The target is the thiamine biosynthesis protein ThiS from Actinomycetes.

Target sequence, whose residues take no prefix: MNVTVNGKDVELDGNATVATLLDTLGFPDKGVAVALDWAVLPRSEWDRELPDGAKVEVVTAVQGG

Starting antibody Fv, with heavy (H:) and light (L:) chains each numbered sequentially: VH: QVQLVQSGAEVKKPGASVKVSCKAFGYTFTDNLMHWVRQAPGQGLEWVGWINPNSGYTYYAQKFQGRVTMTRDTSISTAYMELSRLRSDDTAVYYCARPASPFEWGLDSWGQGTMVTVSS VL: DIQMTQSPSSVSASVGDRVTIACQASQYIGNDLNWYQQRPGKAPQLLIYAASNLHSGVPSRFSGSGSGTDFTLTINSLQPEDFATYYCQQDKRSPFTFGGGTKLEIK

Modelled complex:
Amino acid sequence: MNVTVNGKDVELDGNATVATLLDTLGFPDKGVAVALDWAVLPRSEWDRELPDGAKVEVVTAVQGG
Amino acid sequence: QVQLVQSGAEVKKPGASVKVSCKAFGYTFTDNLMHWVRQAPGQGLEWVGWINPNSGYTYYAQKFQGRVTMTRDTSISTAYMELSRLRSDDTAVYYCARPASPFEWGLDSWGQGTMVTVSS
Amino acid sequence: DIQMTQSPSSVSASVGDRVTIACQASQYIGNDLNWYQQRPGKAPQLLIYAASNLHSGVPSRFSGSGSGTDFTLTINSLQPEDFATYYCQQDKRSPFTFGGGTKLEIK
Repeated sequence: MNVTVNGKDVELDGNATVATLLDTLGFPDKGVAVALDWAVLPRSEWDRELPDGAKVEVVTAVQGG
Repeated sequence: QVQLVQSGAEVKKPGASVKVSCKAFGYTFTDNLMHWVRQAPGQGLEWVGWINPNSGYTYYAQKFQGRVTMTRDTSISTAYMELSRLRSDDTAVYYCARPASPFEWGLDSWGQGTMVTVSS
Repeated sequence: DIQMTQSPSSVSASVGDRVTIACQASQYIGNDLNWYQQRPGKAPQLLIYAASNLHSGVPSRFSGSGSGTDFTLTINSLQPEDFATYYCQQDKRSPFTFGGGTKLEIK
């Protein structure tokens, strides 16, 4: 599948999730926030399969209590 | 201080394979992707691919698919690039390089390069 | 693949001159454009990332501009250490192709 991550085009396996995307590209799994197709995606949903052509934004996040 | 130290020059015959190493110092080896870039004598730079040292995932330029294998040994903080079925136009300096972070893909640290000469 | 075309392929200039180097992508790459300097016999060094951001430790006489398909590296007031070959590279889509290089020579 093809997705866009922080404006960059990336090829991933057809069953990729946000979690596997972060691991594949070397993003940390702590201290980051993720948006999928313009909506914030909470960490509890990071195992959701990505649609082909998904637009993903990964940003640093303030560590909350 | 980040430093990437590569293995020494190699002379190979057509049809052989070469394996170049790149040992990382001054940072946590598994935190950054490692790219490989080559440069034929008197020519420009050519991107070969990258490896994620943490997971072992690789991504290769289509030109090299089927001939290149990138691996790593995390216990010694070393990345490897192996190129098989060598031909004379594979003669080049091979560089390892890392981006600063997954957020900025500019290659901010480079190895010193490994000359690979393929001749009959 | 995205083709990166640099011009000129070489330029002669004197210390103190202002030099511009162009890089054109064959398709839209936003600001996903890096510039590198390579001195003879040395590995490349990152100068500019994301089209216009100066890498840490790079002198302020270097600047990058452009977006989309057309990009420029500018060197104000050339210094002796600036005589090198310069490469652009897109990192929008793999393979992350480089331009053919611009050799900057002393006049």

All structures and binding effects here are computed rather than measured, and may be mistaken.

Round 1 makes the swap H:N54K, and predicted binding surpasses that of the starting design. In CDR-H2, both asparagine and lysine only graze target D23, so the local contacts do not explain the gain, though H:L33 newly rests against target L25. This variant becomes the baseline, the design on which the next swap is made.

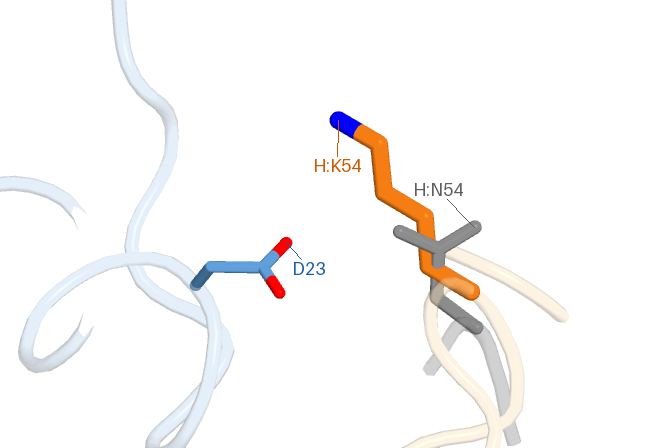
H:N54K beside target D23, with the old side chain in gray, the new one in orange and the target in blue. The close-ups each come from a single predicted structure, whose polar contacts are dashed; the text counts only contacts that most of the models share.

Round 2 pairs H:Y57F with H:F103I, and with them the binder is predicted to grip the target far worse. In the baseline, H:Y57 of CDR-H2 lies against target T24, while H:F103 of CDR-H3 covers F27, V58, V59 and T60. The variant cannot be placed reliably on the target, and neither swap can be blamed alone. Both are dropped.

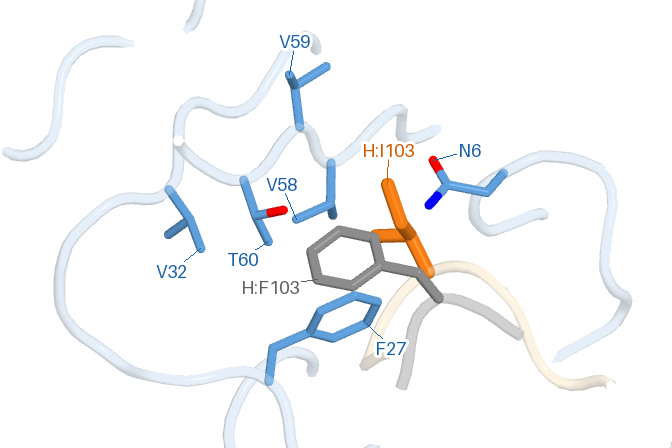
H:F103I with target F27, V32, V58, V59 and T60.

Round 3 combines L:D32R and L:D91E, which are expected to leave the binder holding on far less tightly. The original aspartates, in CDR-L1 and CDR-L3, both form salt bridges with target K8. Arginine may repel that lysine and glutamate may be too long, but there is no dependable model of the complex to check either idea. The aspartates stay.

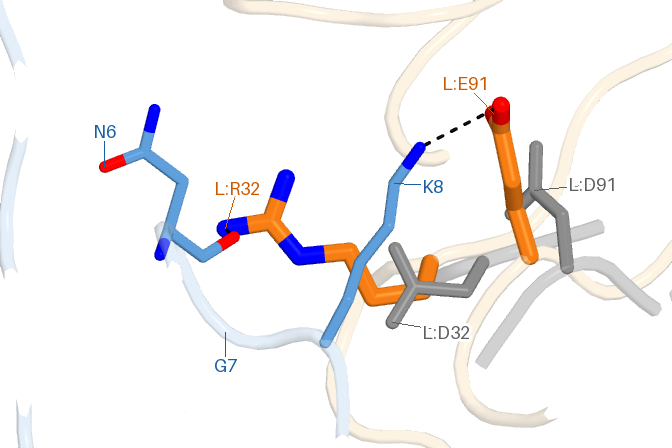
L:D32R and L:D91E near target N6, G7 and K8.

When round 4 applies H:Y57H and H:G106Y, computed binding goes up. Position 57 shifts its contact from target T24 to D23 on the same helix, while position 106 in CDR-H3 makes no lasting contact before or after. H:L33 now meets G26, H:W50 hydrogen-bonds to the T24 backbone in place of H:N52, and H:N52 gains a bond to D23. The H:Y59 bond to E11 and the H:P102 contact with G26 disappear. The loops may simply sit better along the helix, though the credit cannot be divided. Both swaps join the baseline.

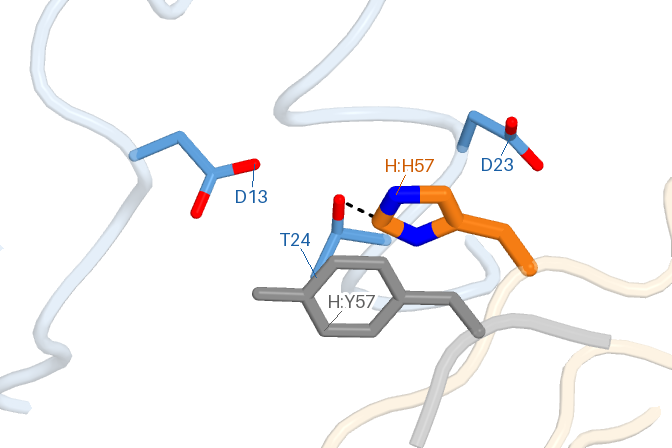
H:Y57H with target D13, D23 and T24.

Round 5 brings H:Y59N and L:S94I, and the variant's predicted binding exceeds the baseline's. In CDR-H2, the tyrosine leans on target T24 and hydrogen-bonds to the E11 backbone, whereas asparagine only brushes T24. In CDR-L3, isoleucine gives up serine's faint contact with D9. Elsewhere L:K92 settles against D9 and H:H57 leaves D23. These contacts do not readily account for the improvement. Both swaps are carried forward.

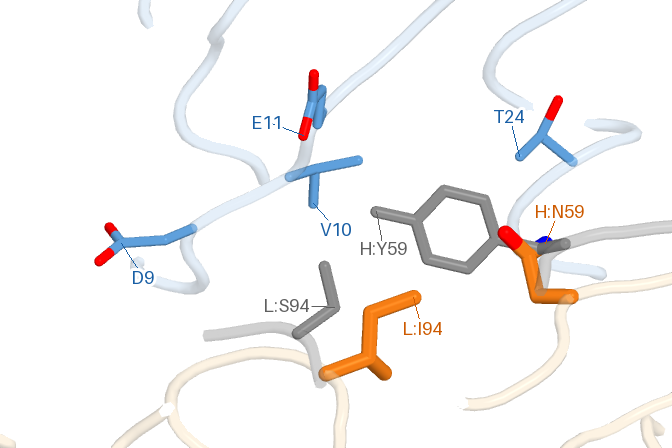
H:Y59N and L:S94I with target D9, V10, E11 and T24.

With H:W105D in round 6, the binder's modelled grip is far worse. This CDR-H3 tryptophan lies across target strand residues K8 and V10, and the aspartate variant finds no trustworthy placement. A charge opposite to that of K8 seems a poor substitute for a broad ring, especially with light-chain aspartates already serving that lysine. The tryptophan stays.

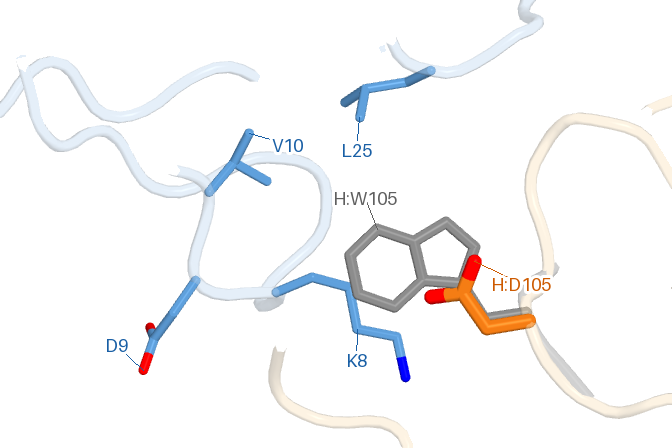
H:W105D laid onto the baseline's pose, with target K8, D9, V10 and L25.

Round 7 tries H:F103N, which is predicted to leave binding far weaker. The baseline phenylalanine spans a largely nonpolar target patch of F27, P28, V32, V58, V59 and T60, of which asparagine reaches only F27. A salt bridge that H:K54 makes to target D29 in the current baseline also goes. A small polar side chain probably leaves the patch poorly covered, and the swap is set aside.

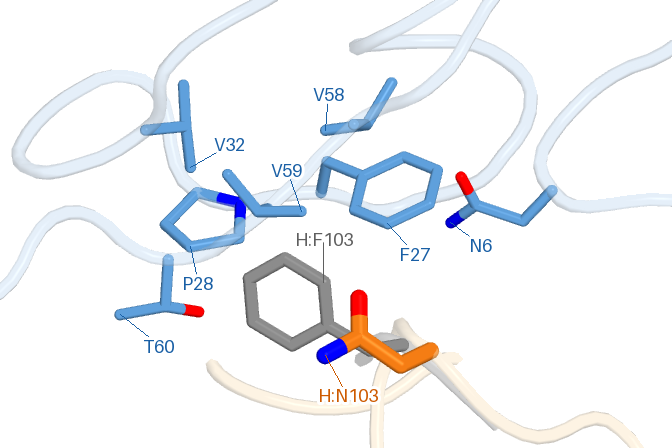
H:F103N with target F27, P28, V32, V58, V59 and T60.

If L:D91N is applied, as in round 8, predicted binding goes down. Asparagine still hydrogen-bonds to target K8 but cannot form the aspartate's salt bridge. Because the side chains are so alike in size, the missing charge is the likely cause. New contacts from H:W105 to L25 and from L:K92 to D9, the latter a salt bridge, do not compensate. L:D91 is retained.

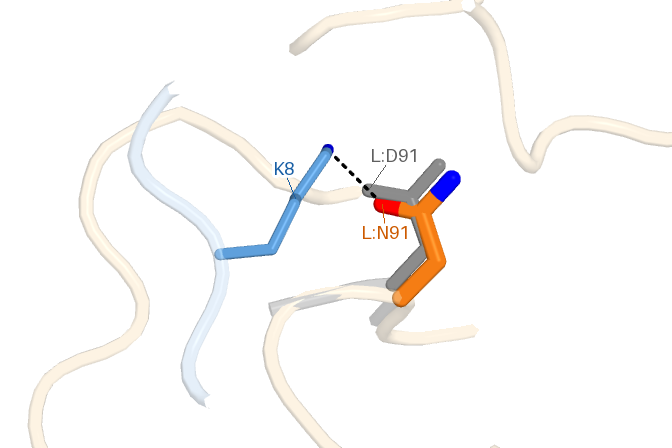
L:D91N beside target K8.

Round 9 joins H:F103I to L:K92M, and computed binding trails the baseline's by a wide margin. Isoleucine holds target F27, V58 and V59 but releases P28, V32 and T60. In CDR-L3, methionine preserves the main-chain bond with D9 but loses lysine's packing there and its hydrogen bond to the G7 backbone. H:W50 also loses its bond to T24. Either swap could be responsible, and neither is kept.

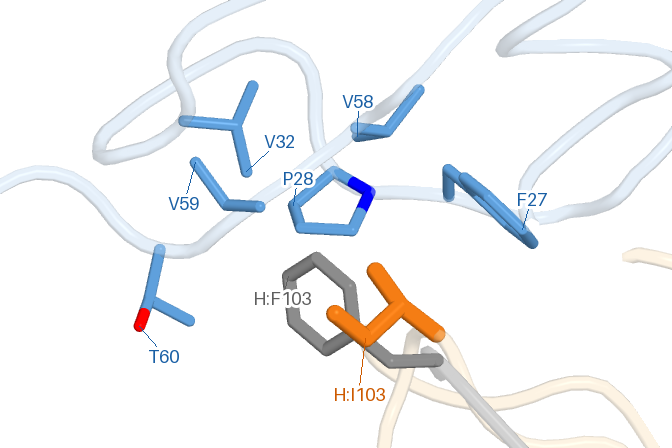
H:F103I among target F27, P28, V32, V58, V59 and T60.

With H:P102I in round 10, the binder is expected to grip the target worse. Both residues touch target P28, but neighbouring H:F103 slips off P28 and V32, and the H:K54 bridge to D29 opens. Proline's constrained backbone may help shape the tip of CDR-H3, which a side chain that is merely nonpolar would not do. The baseline stands.

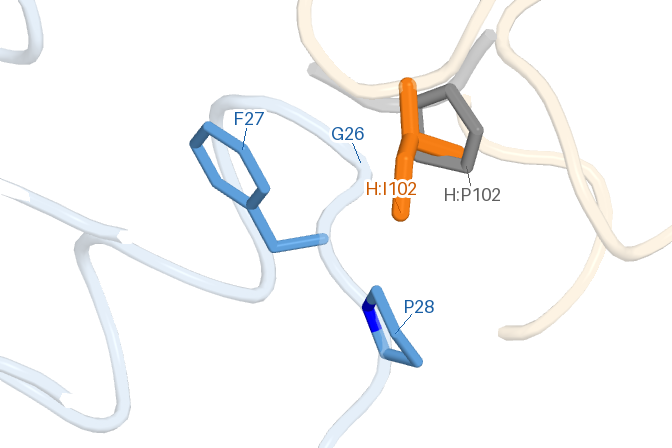
H:P102I with target G26, F27 and P28.

Round 11 introduces H:W105F and L:D91I, which leave the binder far less tightly bound in the prediction. The smaller ring stays on target K8 but trades V10 for L25. Isoleucine also touches K8, without the salt bridge or hydrogen bond, and H:F103 loses V59. Removing the charge plausibly contributes, as in round 8, but the ring's share is unknown. Both swaps are discarded.

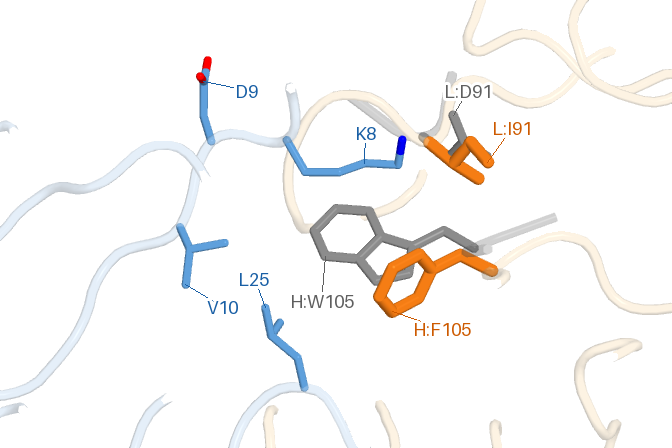
H:W105F and L:D91I with target K8, D9, V10 and L25.

When H:F103R is applied in round 12, modelled binding falls. Arginine keeps contact with target F27 and hydrogen-bonds to the V58 backbone, but gives up the rest of the ring's packing, while H:P102 moves from P28 to G26 and F27. Its long chain and new bond may partly offset a charge ill suited to this patch. Phenylalanine remains.

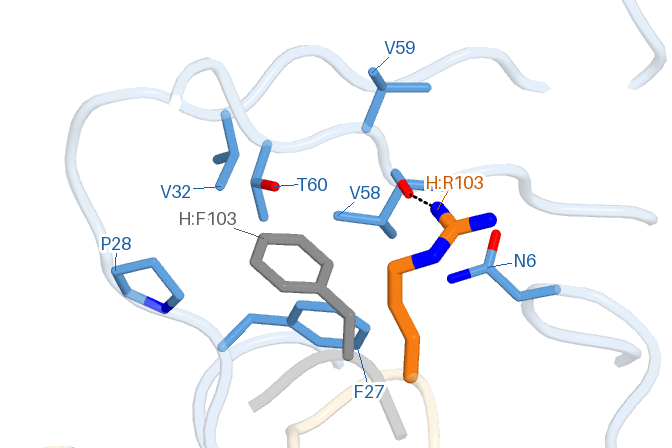
H:F103R with target F27, P28, V32, V58, V59 and T60.

Round 13 tests H:N59F, whose predicted binding resembles the baseline's. The ring sits against target T24, which asparagine hardly reaches, and H:H57 gains a hydrogen bond to the same residue, while L:K92 stops packing against D9. The changes may cancel, or extra contact with T24 may be worth little. The baseline keeps asparagine.

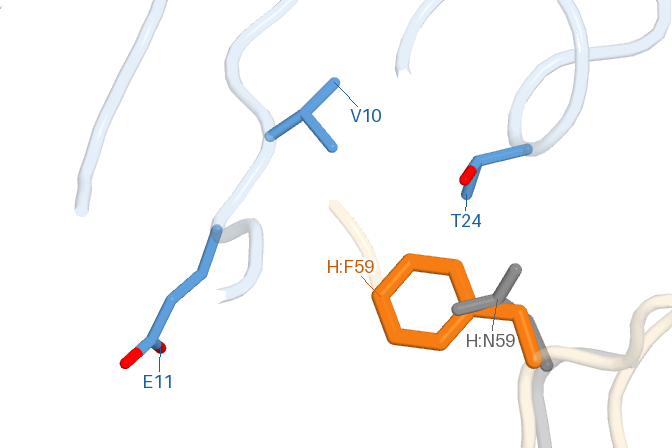
H:N59F near target V10, E11 and T24.

With H:D31I in round 14, the computed grip is about the same. This CDR-H1 position only skims target G26 with either side chain. It appears too peripheral for the change from acidic to nonpolar to matter, and the swap is not adopted.

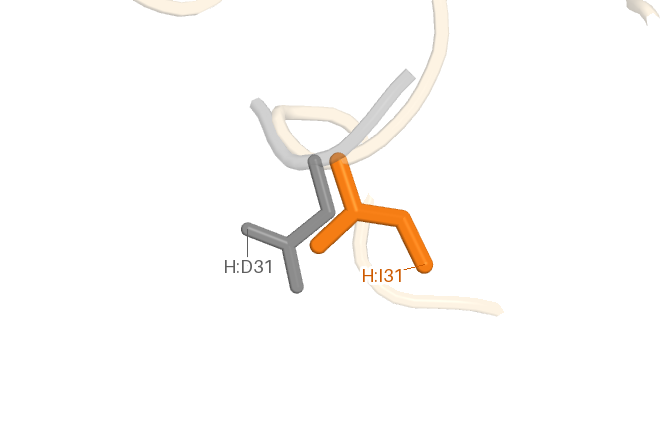
H:D31I, with no target residue close enough to be drawn.

Round 15 combines H:S101N and H:F103V, which are predicted to leave the binder attached less tightly. Asparagine makes a glancing contact with target T60, where serine has no stable partner. Valine forms a backbone hydrogen bond to N6 but retains only F27 from the nonpolar patch, and H:W50 loses its bond to T24. Valine is probably too short, although the pairing prevents firm attribution. Neither swap goes forward.

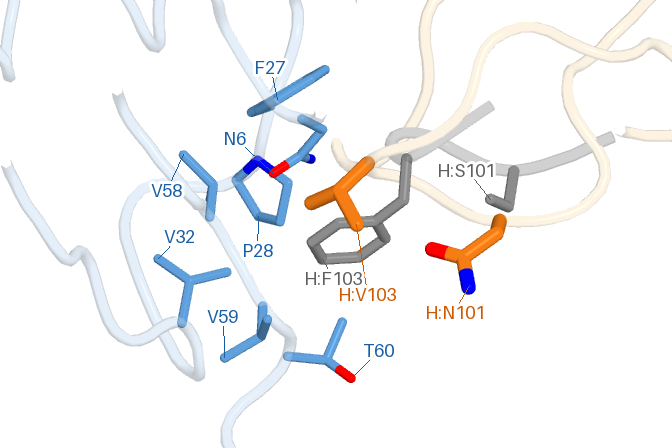
H:S101N and H:F103V with target N6, F27, P28, V32, V58, V59 and T60.

If H:F103L is applied, as in round 16, predicted binding stays about level. Leucine holds target F27, V58 and V59 and lets go of P28, V32 and T60. The H:W50 bond to T24 and the H:K54 bridge to D29 also vanish, so neither seems essential. Isoleucine reaches the same residues in round 9, which suggests that side-chain shape or the accompanying L:K92M explains that result. The baseline is unchanged.

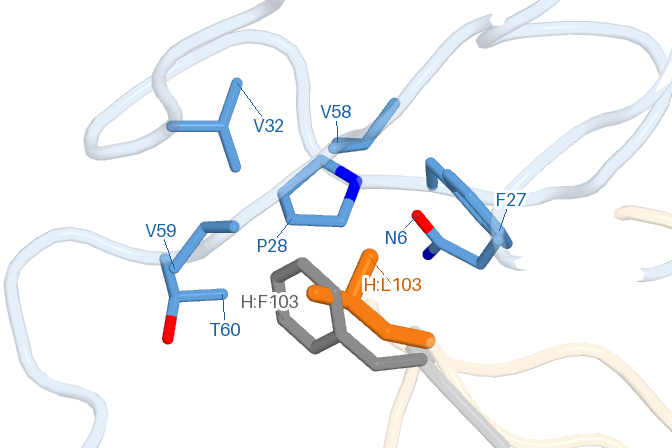
H:F103L with target F27, P28, V32, V58, V59 and T60.

Round 17 pairs H:S55G with H:P102M, and modelled binding falls short of the baseline's. Glycine removes a CDR-H2 hydrogen bond to target D23. Methionine still meets P28, but the H:K54 bridge to D29 is lost. Both swaps could loosen their loops, and their effects cannot be separated. Neither is retained.

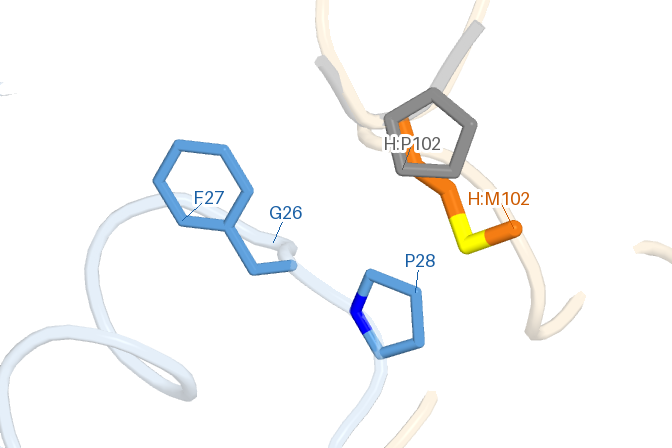
H:P102M with target G26, F27 and P28.

With H:L33H and H:F103Y in round 18, the binder is predicted to grip far worse. In CDR-H1, histidine keeps leucine's contacts with target L25 and G26 and adds hydrogen bonds to the T24 and L25 backbone, while H:W50 loses its own to T24. Tyrosine holds F27, P28, V32 and V58 but leaves V59 and T60. Burying a polar group at either site may be costly, and both swaps are dropped.

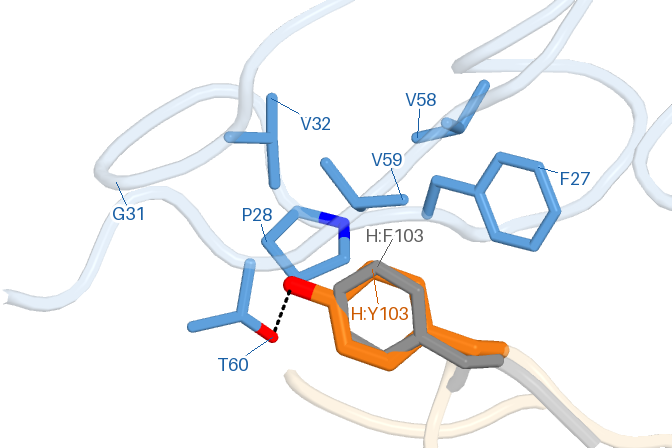
H:F103Y with target F27, P28, G31, V32, V58, V59 and T60.

The best design overall is the round 5 baseline, carrying H:N54K, H:Y57H, H:Y59N, H:G106Y and L:S94I. Its predicted binding is far better than the starting design's, and its interface is modelled with confidence.

Final sequence: VH: QVQLVQSGAEVKKPGASVKVSCKAFGYTFTDNLMHWVRQAPGQGLEWVGWINPKSGHTNYAQKFQGRVTMTRDTSISTAYMELSRLRSDDTAVYYCARPASPFEWYLDSWGQGTMVTVSS VL: DIQMTQSPSSVSASVGDRVTIACQASQYIGNDLNWYQQRPGKAPQLLIYAASNLHSGVPSRFSGSGSGTDFTLTINSLQPEDFATYYCQQDKRIPFTFGGGTKLEIK

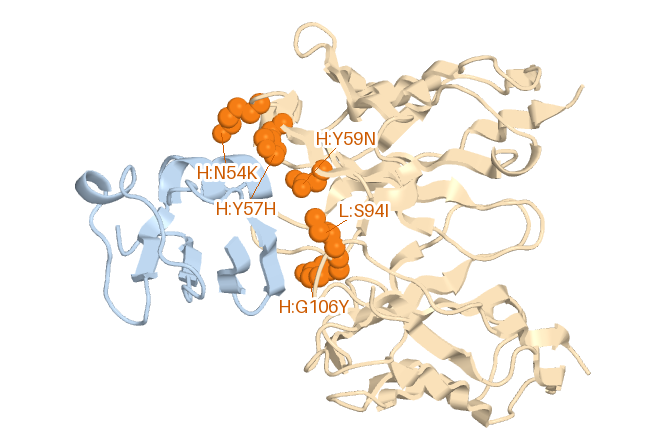
The whole final complex, with the target in pale blue, the binder in pale orange and side chains that differ from the start as orange spheres.

For ThiS, the predictions favor a binder that covers the nonpolar patch around F27, V58 and V59 and encloses K8. The patch wants a sizeable hydrophobic side chain at H:103, either phenylalanine or leucine, with proline beside it at H:102. Target K8 is best served by aspartates at L:32 and L:91 and tryptophan at H:105, while L:K92 and L:R93 hold the adjacent D9. Of these positions, only H:102, H:103, H:105 and L:91 are tested by single swaps.

Along target D23 to G26, the favored arrangement has nonpolar H:L33 and hydrogen bonds from H:W50, H:N52 and H:S55. The accepted swaps are worth keeping together, since contacts explain their gains only in part. H:31 and H:59 each tolerate a nonpolar replacement, without benefit. The predictions argue against asparagine or arginine at H:103, aspartate at H:105, replacing H:P102 and neutralizing L:D91. On the weaker evidence of paired swaps, they also disfavor isoleucine, valine or tyrosine at H:103 and a positive charge at L:32.